# Antibody Fv replacements against the gammaproteobacterial ParE toxin

Target, ParE of the parDE toxin-antitoxin system: MTFEWYERQRRGLGFEFLDCVEMALDNIVDFPEMYPIAYSRFRGCVIRRFPFSIFYTVEGEEIIVHSVFDNRQDPKKRR

Starting binder, numbered sequentially along each chain: VH: QVQLVESGGGLVKPGGSLRLSCAASGFTFSTYIMTWIRQAPGQGLEWVSYIVPLFGVAYYADSVKGRFTISRDNAKNSLFLQMNSLRVEDTAVYYCARFRIRRGLDVWGQGTTVTVSS VL: DIQMTQSPSSLSASVGDRVTITCRASQSVSDSLNWYQQKPGKAPKLLIYAASNLQSGVPSRFSGSGSGTDFTLTISSLQPEDFATYYCQQSFTIYELTFGQGTRLEIK

Backbone model:
């Protein structure tokens, strides 16, 4: 839905979205505890340019990505 | 620790089918573009297909379009290539690779060999 | 479709030599050009991304330059472990990825 929707708005926009997701993931890997805890033990990283966040946990030396969430949706759906 | 491991290669007759698998570990598989690259004996590298994350939109080289299907199972960290109507020219080592939009193909598996012969 | 042409197709050089390999695109790919090294029987390995950026863990004797249609991979002082085949690859037309035909580097 999201990637295809962005591609329909402008050819290549879906890849711009994925690029921003990948940049956010790089920051999370480099600085796992840089982003604030959003709820429970989950940290949230707001993605640049697009209304999405990455929700993740740091579990030892691993980073577990739980969702790439549309910030315009009900917060209860990110669980 | 980032790792990709292909399997499912083998010998098959022209017109046959084969399904390749790639198991991923050590990174968040579900958020990256995953790619198949092949290399015929003594030849260079050829892109086959990739699949974008999250929604599974796929792109194919003209040489395989309509015959090959790429898919992913994010719950199992697995990438697949279903190869139908195989031809002798599909004979190659098939590599699974992670594609980073601004960084290229930064992680590769060891490859799995597909031989299409009478 | 974008065609990627590498020169030379093969090359012999001695340890310590400066080696230059070129890649020409049939149309501009901006800086969306990557370089890979492949040793016999092994998977390719990313060396350079976005024309000039050195991948982590790659020795600093490797460098890349160029933009548009003309790109260069340089090895400043050739080492025995650099004997391999080198490929360029474009990702500007992101809906397809295209490799050059390869350059085989042999040690004299």
């Amino acid at each position: 839905m999201t990637f295809e929707w962005y591609e329909r708005q402008r050819r290549g926009l879906g890849f711009e979205f994925l690029d921003c997701v990948e940049m956010a993931l790089d920051n999370i890997v480099d600085f796992p505890e840089m982003y604030p805890i959003a709820y429970s033990r989950f940290r949230g990283c707001v993605i640049r340019r697009f209304p999405f966040s990455i929700f993740y946990t740091v579990e030892g030396e691993e980073i577990i990505v739980h969702s790439v969430f549309d910030n315009r949706q009900d917060p209860k759906k990110r669980r | 620790q980032v790792q990709l491991v292909e399997s499912g290669g083998g010998l098959v007759k022209p017109g046959g089918s084969l399904r390749l698998s790639c198991a991923a570990s050590g990174f968040t598989f579900s958020t990256y573009i995953m790619t198949w690259i092949r290399q015929a004996p003594g030849q260079g590298l050829e892109w086959v297909s990739y699949i974008v994350p999250l929604f599974g939109v796929a792109y194919y080289a003209d040489s395989v379009k309509g015959r090959f299907t790429i898919s992913r199972d994010n719950a199992k960290n697995s990438l697949f290539l279903q190869m139908n109507s195989l031809r002798v020219e599909d004979t190659a080592v098939y590599y699974c690779a992670r594609f980073r939009i601004r960084r290229g193909l930064d992680v590769w598996g060891q490859g799995t060999t597909v031989t299409v012969s009478s | 479709d974008i065609q990627m042409t590498q020169s030379p197709s093969s090359l012999s050089a001695s340890v310590g030599d400066r080696v230059t390999i070129t890649c020409r695109a049939s149309q501009s790919v901006s800086d969306s050009l990557n370089w890979y090294q492949q040793k016999p029987g092994k998977a390719p390995k990313l060396l350079i991304y976005a024309a000039s950026n050195l991948q982590s863990g790659v020795p600093s004797r490797f460098s890349g330059s160029g933009s548009g249609t003309d790109f260069t991979l340089t090895i400043s002082s050739l080492q025995p472990e650099d004997f391999a085949t080198y490929y360029c690859q474009q990702s500007f037309t992101i809906y397809e990825l295209t490799f050059g035909q390869g350059t085989r580097l042999e040690i004299k």

All structures and outcomes here come from computed predictions, and none from measurements.

## VH F99→N and VL S32→R

Q: In the starting design, our first baseline, VH F99 only grazes target E22 and VL S32 has no steady contact. Suppose VH F99→N and VL S32→R are introduced together. What happens to binding?

A: It is predicted to improve, and this mutant becomes the baseline. Neither new residue engages the target more than the old one did. VL F92 gains target F15 and VL I94 gains target R11, while VH Y50 and V52 lose contacts. The benefit may be indirect, and neither replacement can be credited alone.

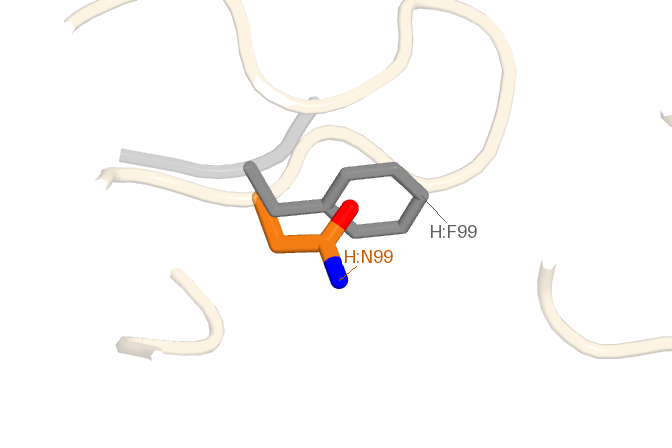
VH F99→N, with no target residue near enough to draw; in all close-ups, old side chains are gray, new ones orange and target residues blue. Throughout, dashed lines are the polar contacts of just the one model drawn; the discussion ignores those that don't recur across predictions.

## VH Y50→M

Q: VH Y50 now just brushes target F15. Is the interaction likely to be reinforced by Y50→M?

A: No, it is likely undermined, and the baseline stays. Methionine does rest against target F15, but VH I101 and VL F92 lose that ring. The new contact may come at the expense of better ones.

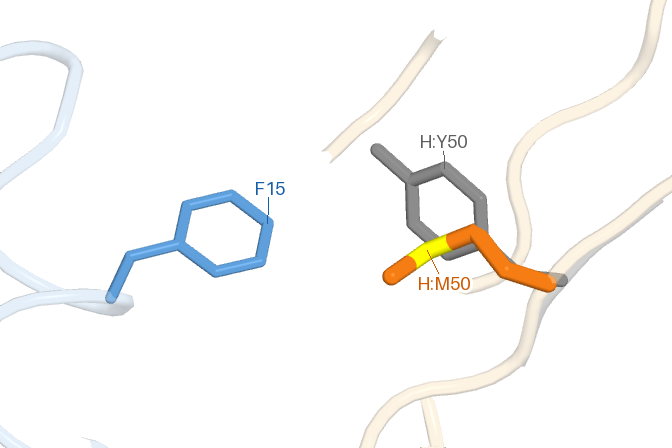
VH Y50→M beside target F15.

## VH T31→I

Q: VH T31, in CDR-H1, lies against target L25. Is T31→I deleterious to binding?

A: No, it is predicted to be advantageous and joins the baseline. Isoleucine reaches target V21 and E22 as well as L25, and VH T28 also meets L25. A larger, nonpolar side chain probably covers this hydrophobic stretch of helix better.

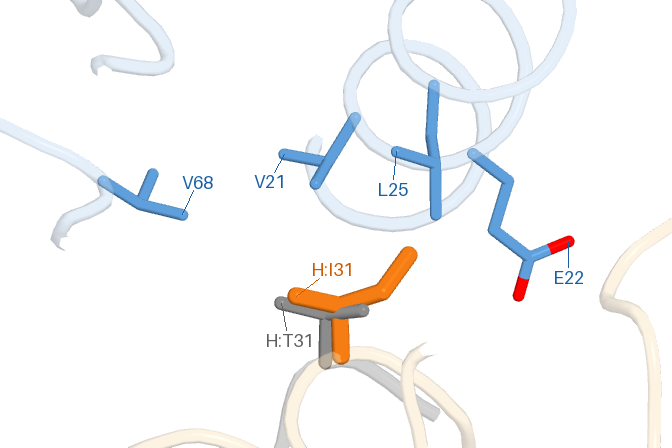
VH T31→I with target V21, E22, L25 and V68.

## VH F55→M

Q: VH F55, in CDR-H2, touches target M1. Is the F55→M mutant a gain, a loss or neutral for binding?

A: A predicted loss, so phenylalanine stays. Methionine finds no steady partner, and neighboring VH L54 loses target V68. The broad, rigid ring probably seats this loop better than a flexible chain does.

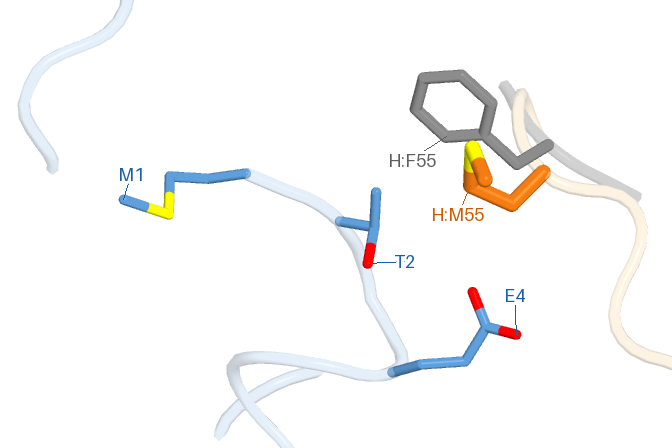
VH F55→M with target M1, T2 and E4.

## VH V57→K

Q: VH V57 sits against target E4. Does V57→K damage binding?

A: It does; predicted binding suffers badly, and the baseline is kept. Lysine lies against target F3 instead of pairing with acidic E4, and VH T28 and I31 lose helix contacts. An unpaired charge beside a hydrophobic ring is a plausible cost.

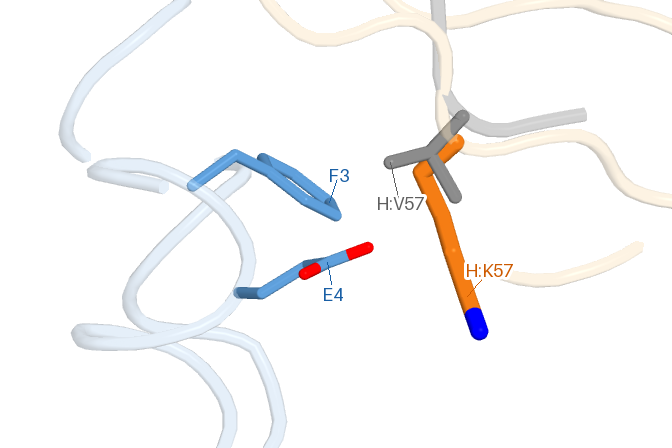
VH V57→K with target F3 and E4.

## VH L54→H and VH Y59→R

Q: VH L54 contacts target V68, and VH Y59 contacts target F3. What happens to binding if L54→H and Y59→R are both introduced?

A: It probably weakens sharply, so neither is kept. Both new side chains lack steady contacts. Polar groups seem poorly suited to these nonpolar partners, though the two effects cannot be separated.

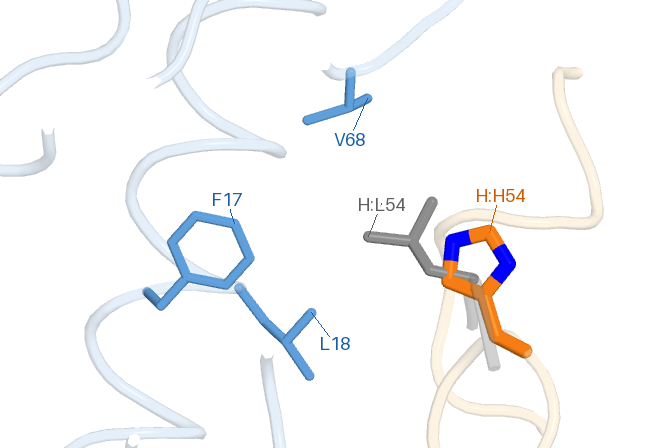
VH L54→H with target F17, L18 and V68.

## VH Y50→T and VH L54→R

Q: VH Y50 skims target F15, while VH L54 rests on target V68. Are Y50→T and L54→R likely to reinforce the interaction?

A: No, they are predicted to undermine it severely, and the baseline stands. The mutant cannot be placed reliably on the target, so there are no new contacts to read. Charge near target V68 or lost bulk near F15 could be responsible.

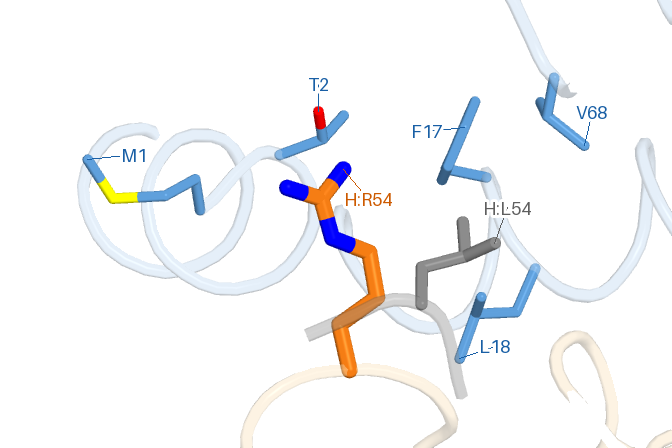
VH L54→R with target M1, F17, L18 and V68.

## VH L54→V

Q: VH L54, the partner of target V68, now changes alone. Is L54→V deleterious?

A: Yes, strongly so in the prediction, and leucine stays. Valine loses target V68 and only grazes M1. Being hydrophobic is apparently not enough here: leucine's reach and shape probably matter too.

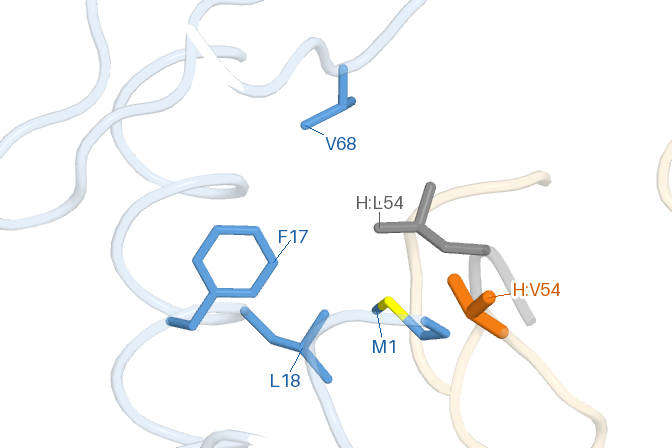
VH L54→V with target M1, F17, L18 and V68.

## VH P53→R

Q: VH P53 lies against target L18. Should P53→R be labelled gain, loss or neutral?

A: A large predicted loss, which is not carried forward. The binder adopts a different pose, in which arginine forms salt bridges with target E22 and D26, hydrogen-bonds to the E22 backbone and touches L25. These attractive contacts apparently fail to compensate for the original fit, which proline may help to shape.

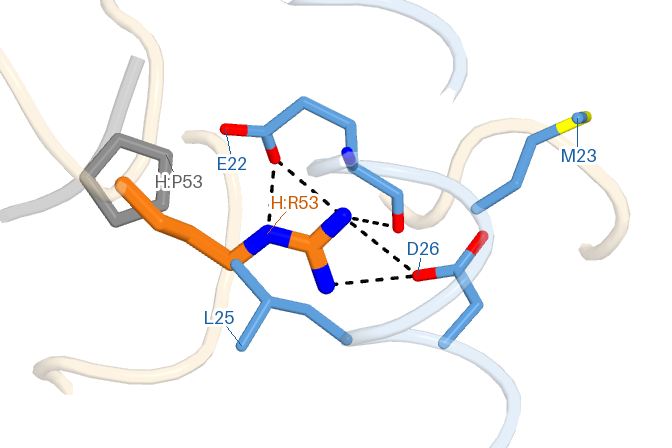
VH P53→R with target E22, L25 and D26, the old binder laid onto the new pose.

## VH Y59→L and VL Y95→N

Q: VH Y59 touches target F3. VL Y95 lies against target F15 and E7, and hydrogen-bonds to E7. Do VH Y59→L and VL Y95→N damage binding?

A: They do; predicted binding falls steeply, and both tyrosines stay. No dependable pose emerges. Removing aromatic rings beside the target's phenylalanines may be the cause, but either replacement could dominate.

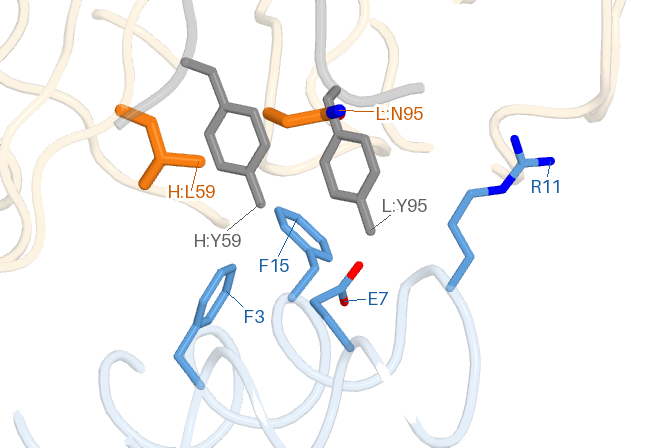
VL Y95→N and VH Y59→L with target F3, E7, R11 and F15.

## VH R100→K

Q: VH R100, in CDR-H3, forms salt bridges with target E22 and D26. Suppose it becomes lysine. How does binding respond?

A: It is expected to weaken greatly, so the baseline is unchanged. Lysine keeps the bridge to target D26 but loses E22, and VH T28 and I31 shed contacts. Arginine's wide guanidinium group can probably span both acids where lysine's single amine cannot.

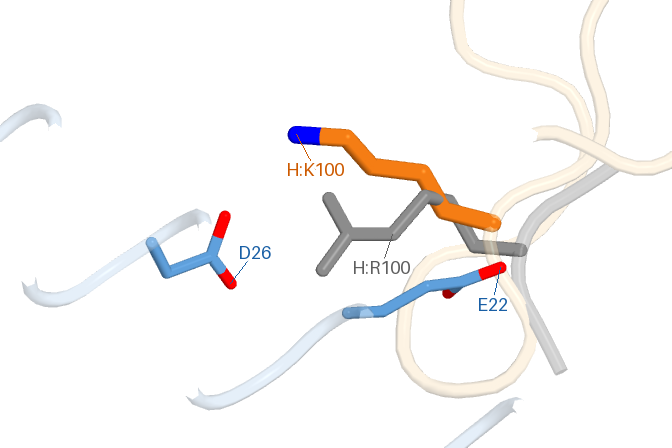
VH R100→K with target E22 and D26.

## VH Y32→K and VH L54→G

Q: VH Y32 rests against target E22 and L25, and VH L54 against target V68. Is the interaction likely to be reinforced by Y32→K with L54→G?

A: No, it is likely much weaker, and both are dropped. The modelled placement is too uncertain to interpret. Since even valine fares badly at VH 54, glycine is a suspect, and lysine's own effect remains unknown.

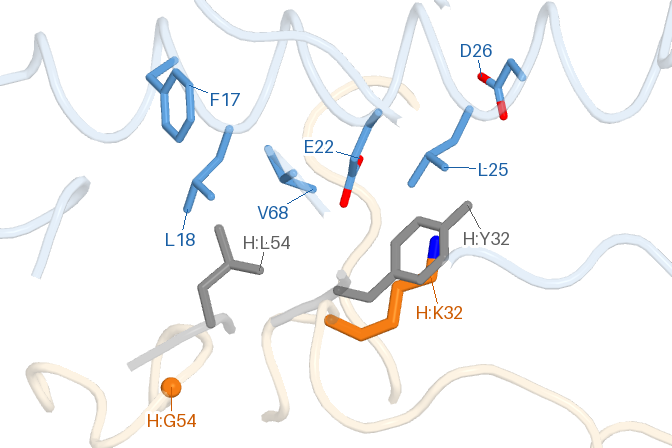
VH Y32→K and L54→G with target L18, E22, L25, D26 and V68.

## VH Y32→R

Q: The baseline still has VH Y32 against target E22 and L25. Is Y32→R deleterious?

A: No, the prediction shows an advantage, and this mutant becomes the baseline. Arginine forms salt bridges with target E22 and D26, probably suiting this acidic patch better than neutral tyrosine. The pose shifts: VH T28 and I31 both reach target V29, while T28 gives up target L25 and V65, and I31 gives up target V21.

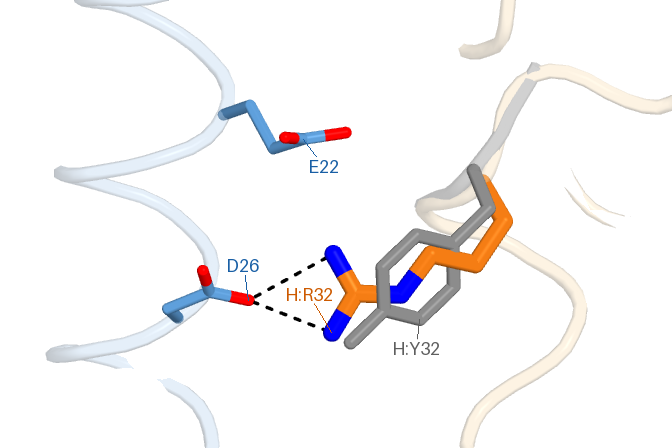
VH Y32→R with target E22 and D26, the old binder laid onto the new pose.

## VH I101→V

Q: VH I101 touches target F15, L18, D19 and E22, and its backbone hydrogen-bonds to E22. Is I101→V a gain, a loss or neutral?

A: It is predicted to be about neutral, so the baseline keeps isoleucine. Valine preserves all those contacts, suggesting that isoleucine's extra carbon adds little.

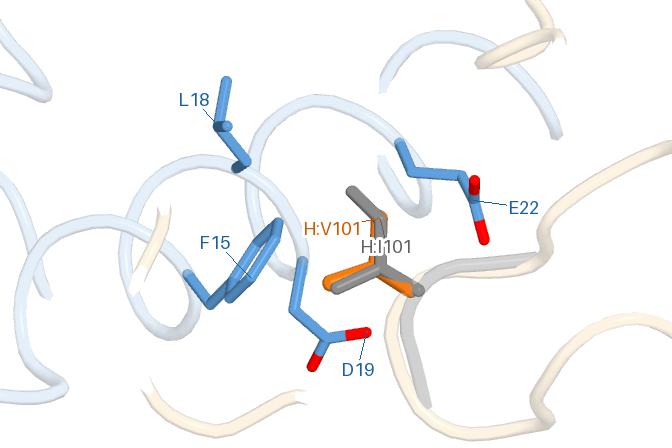
VH I101→V with target F15, L18, D19 and E22.

## VH I33→Y

Q: VH I33 now has only a glancing contact with target F15. Does I33→Y damage binding?

A: It does; modelled binding suffers heavily, and isoleucine stays. Tyrosine merely brushes target L18 and V21. VL R32 gains a salt bridge with target D19, but VH Y50, V52 and F55 lose target F15, L18 and M1, respectively. The bulky ring may disturb the fit of CDR-H2.

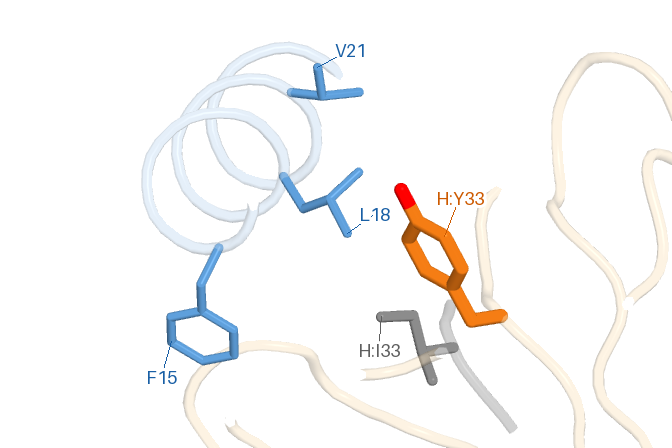
VH I33→Y with target F15, L18 and V21.

## VH L105→M

Q: VH L105 has no steady contact with the target. What happens to binding with L105→M?

A: Little change is predicted, and the baseline stays. Methionine also makes no steady contact, which may explain the tolerance, although VL Q27 loses its contact with target R11.

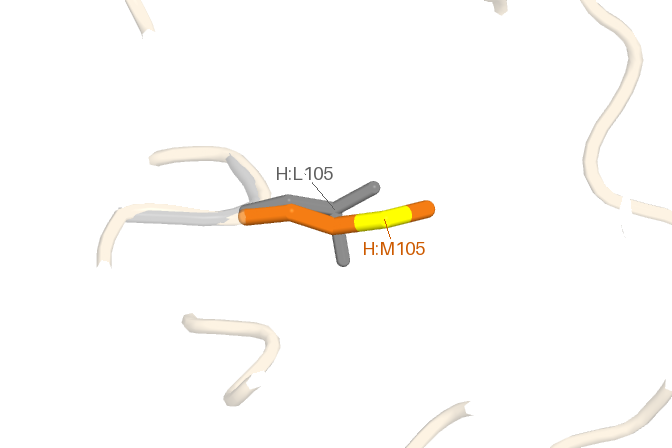
VH L105→M, with no target residue near enough to draw.

## What ParE asks of a binder

The best design carries VH T31→I, Y32→R and F99→N, plus VL S32→R. It is predicted to bind far better than the start, with a confidently modelled interface.

Its sequence: VH: QVQLVESGGGLVKPGGSLRLSCAASGFTFSIRIMTWIRQAPGQGLEWVSYIVPLFGVAYYADSVKGRFTISRDNAKNSLFLQMNSLRVEDTAVYYCARNRIRRGLDVWGQGTTVTVSS VL: DIQMTQSPSSLSASVGDRVTITCRASQSVSDRLNWYQQKPGKAPKLLIYAASNLQSGVPSRFSGSGSGTDFTLTISSLQPEDFATYYCQQSFTIYELTFGQGTRLEIK

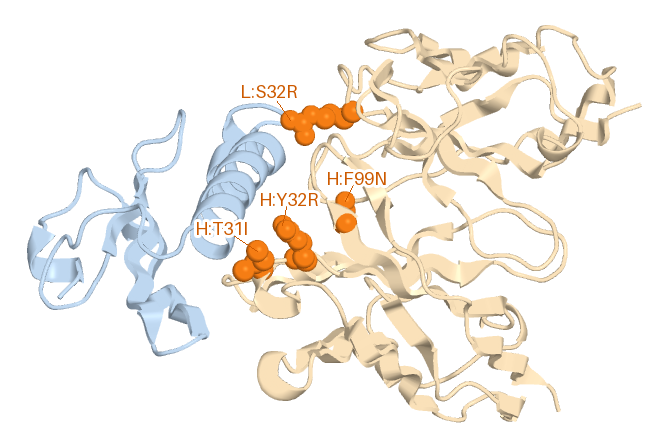
The final complex, with the target pale blue, the binder pale orange and side chains that differ from the start as orange spheres.

At the target's acidic E22 and D26, the predictions favor arginines at VH 32 and VH 100. Beside them, they favor isoleucine at VH 31, covering target L25 and V29. Isoleucine or valine serves at VH 101, against target F15 and L18.

The target's hydrophobic surface favors a closely fitted CDR-H2: VH L54 against target L25 and V65, VH F55 against target M1, F3, L18 and V68, and VH V57 against target M1 and F3. VH Y50 meets target F15, and VH Y59 meets target F3 and E4. VL residues 92 to 95 cover the region around target E7, R11 and F15, though none was tested alone.

The predictions argue against shortening VH L54, trading the rings at VH 50 or 55 for methionine, enlarging VH I33 to tyrosine, and putting lysine at VH 57 or 100. They favor positive charge where it reaches the acids while preserving the surrounding hydrophobic fit, and disfavor it at VH 53, where the salt bridges come with a different pose.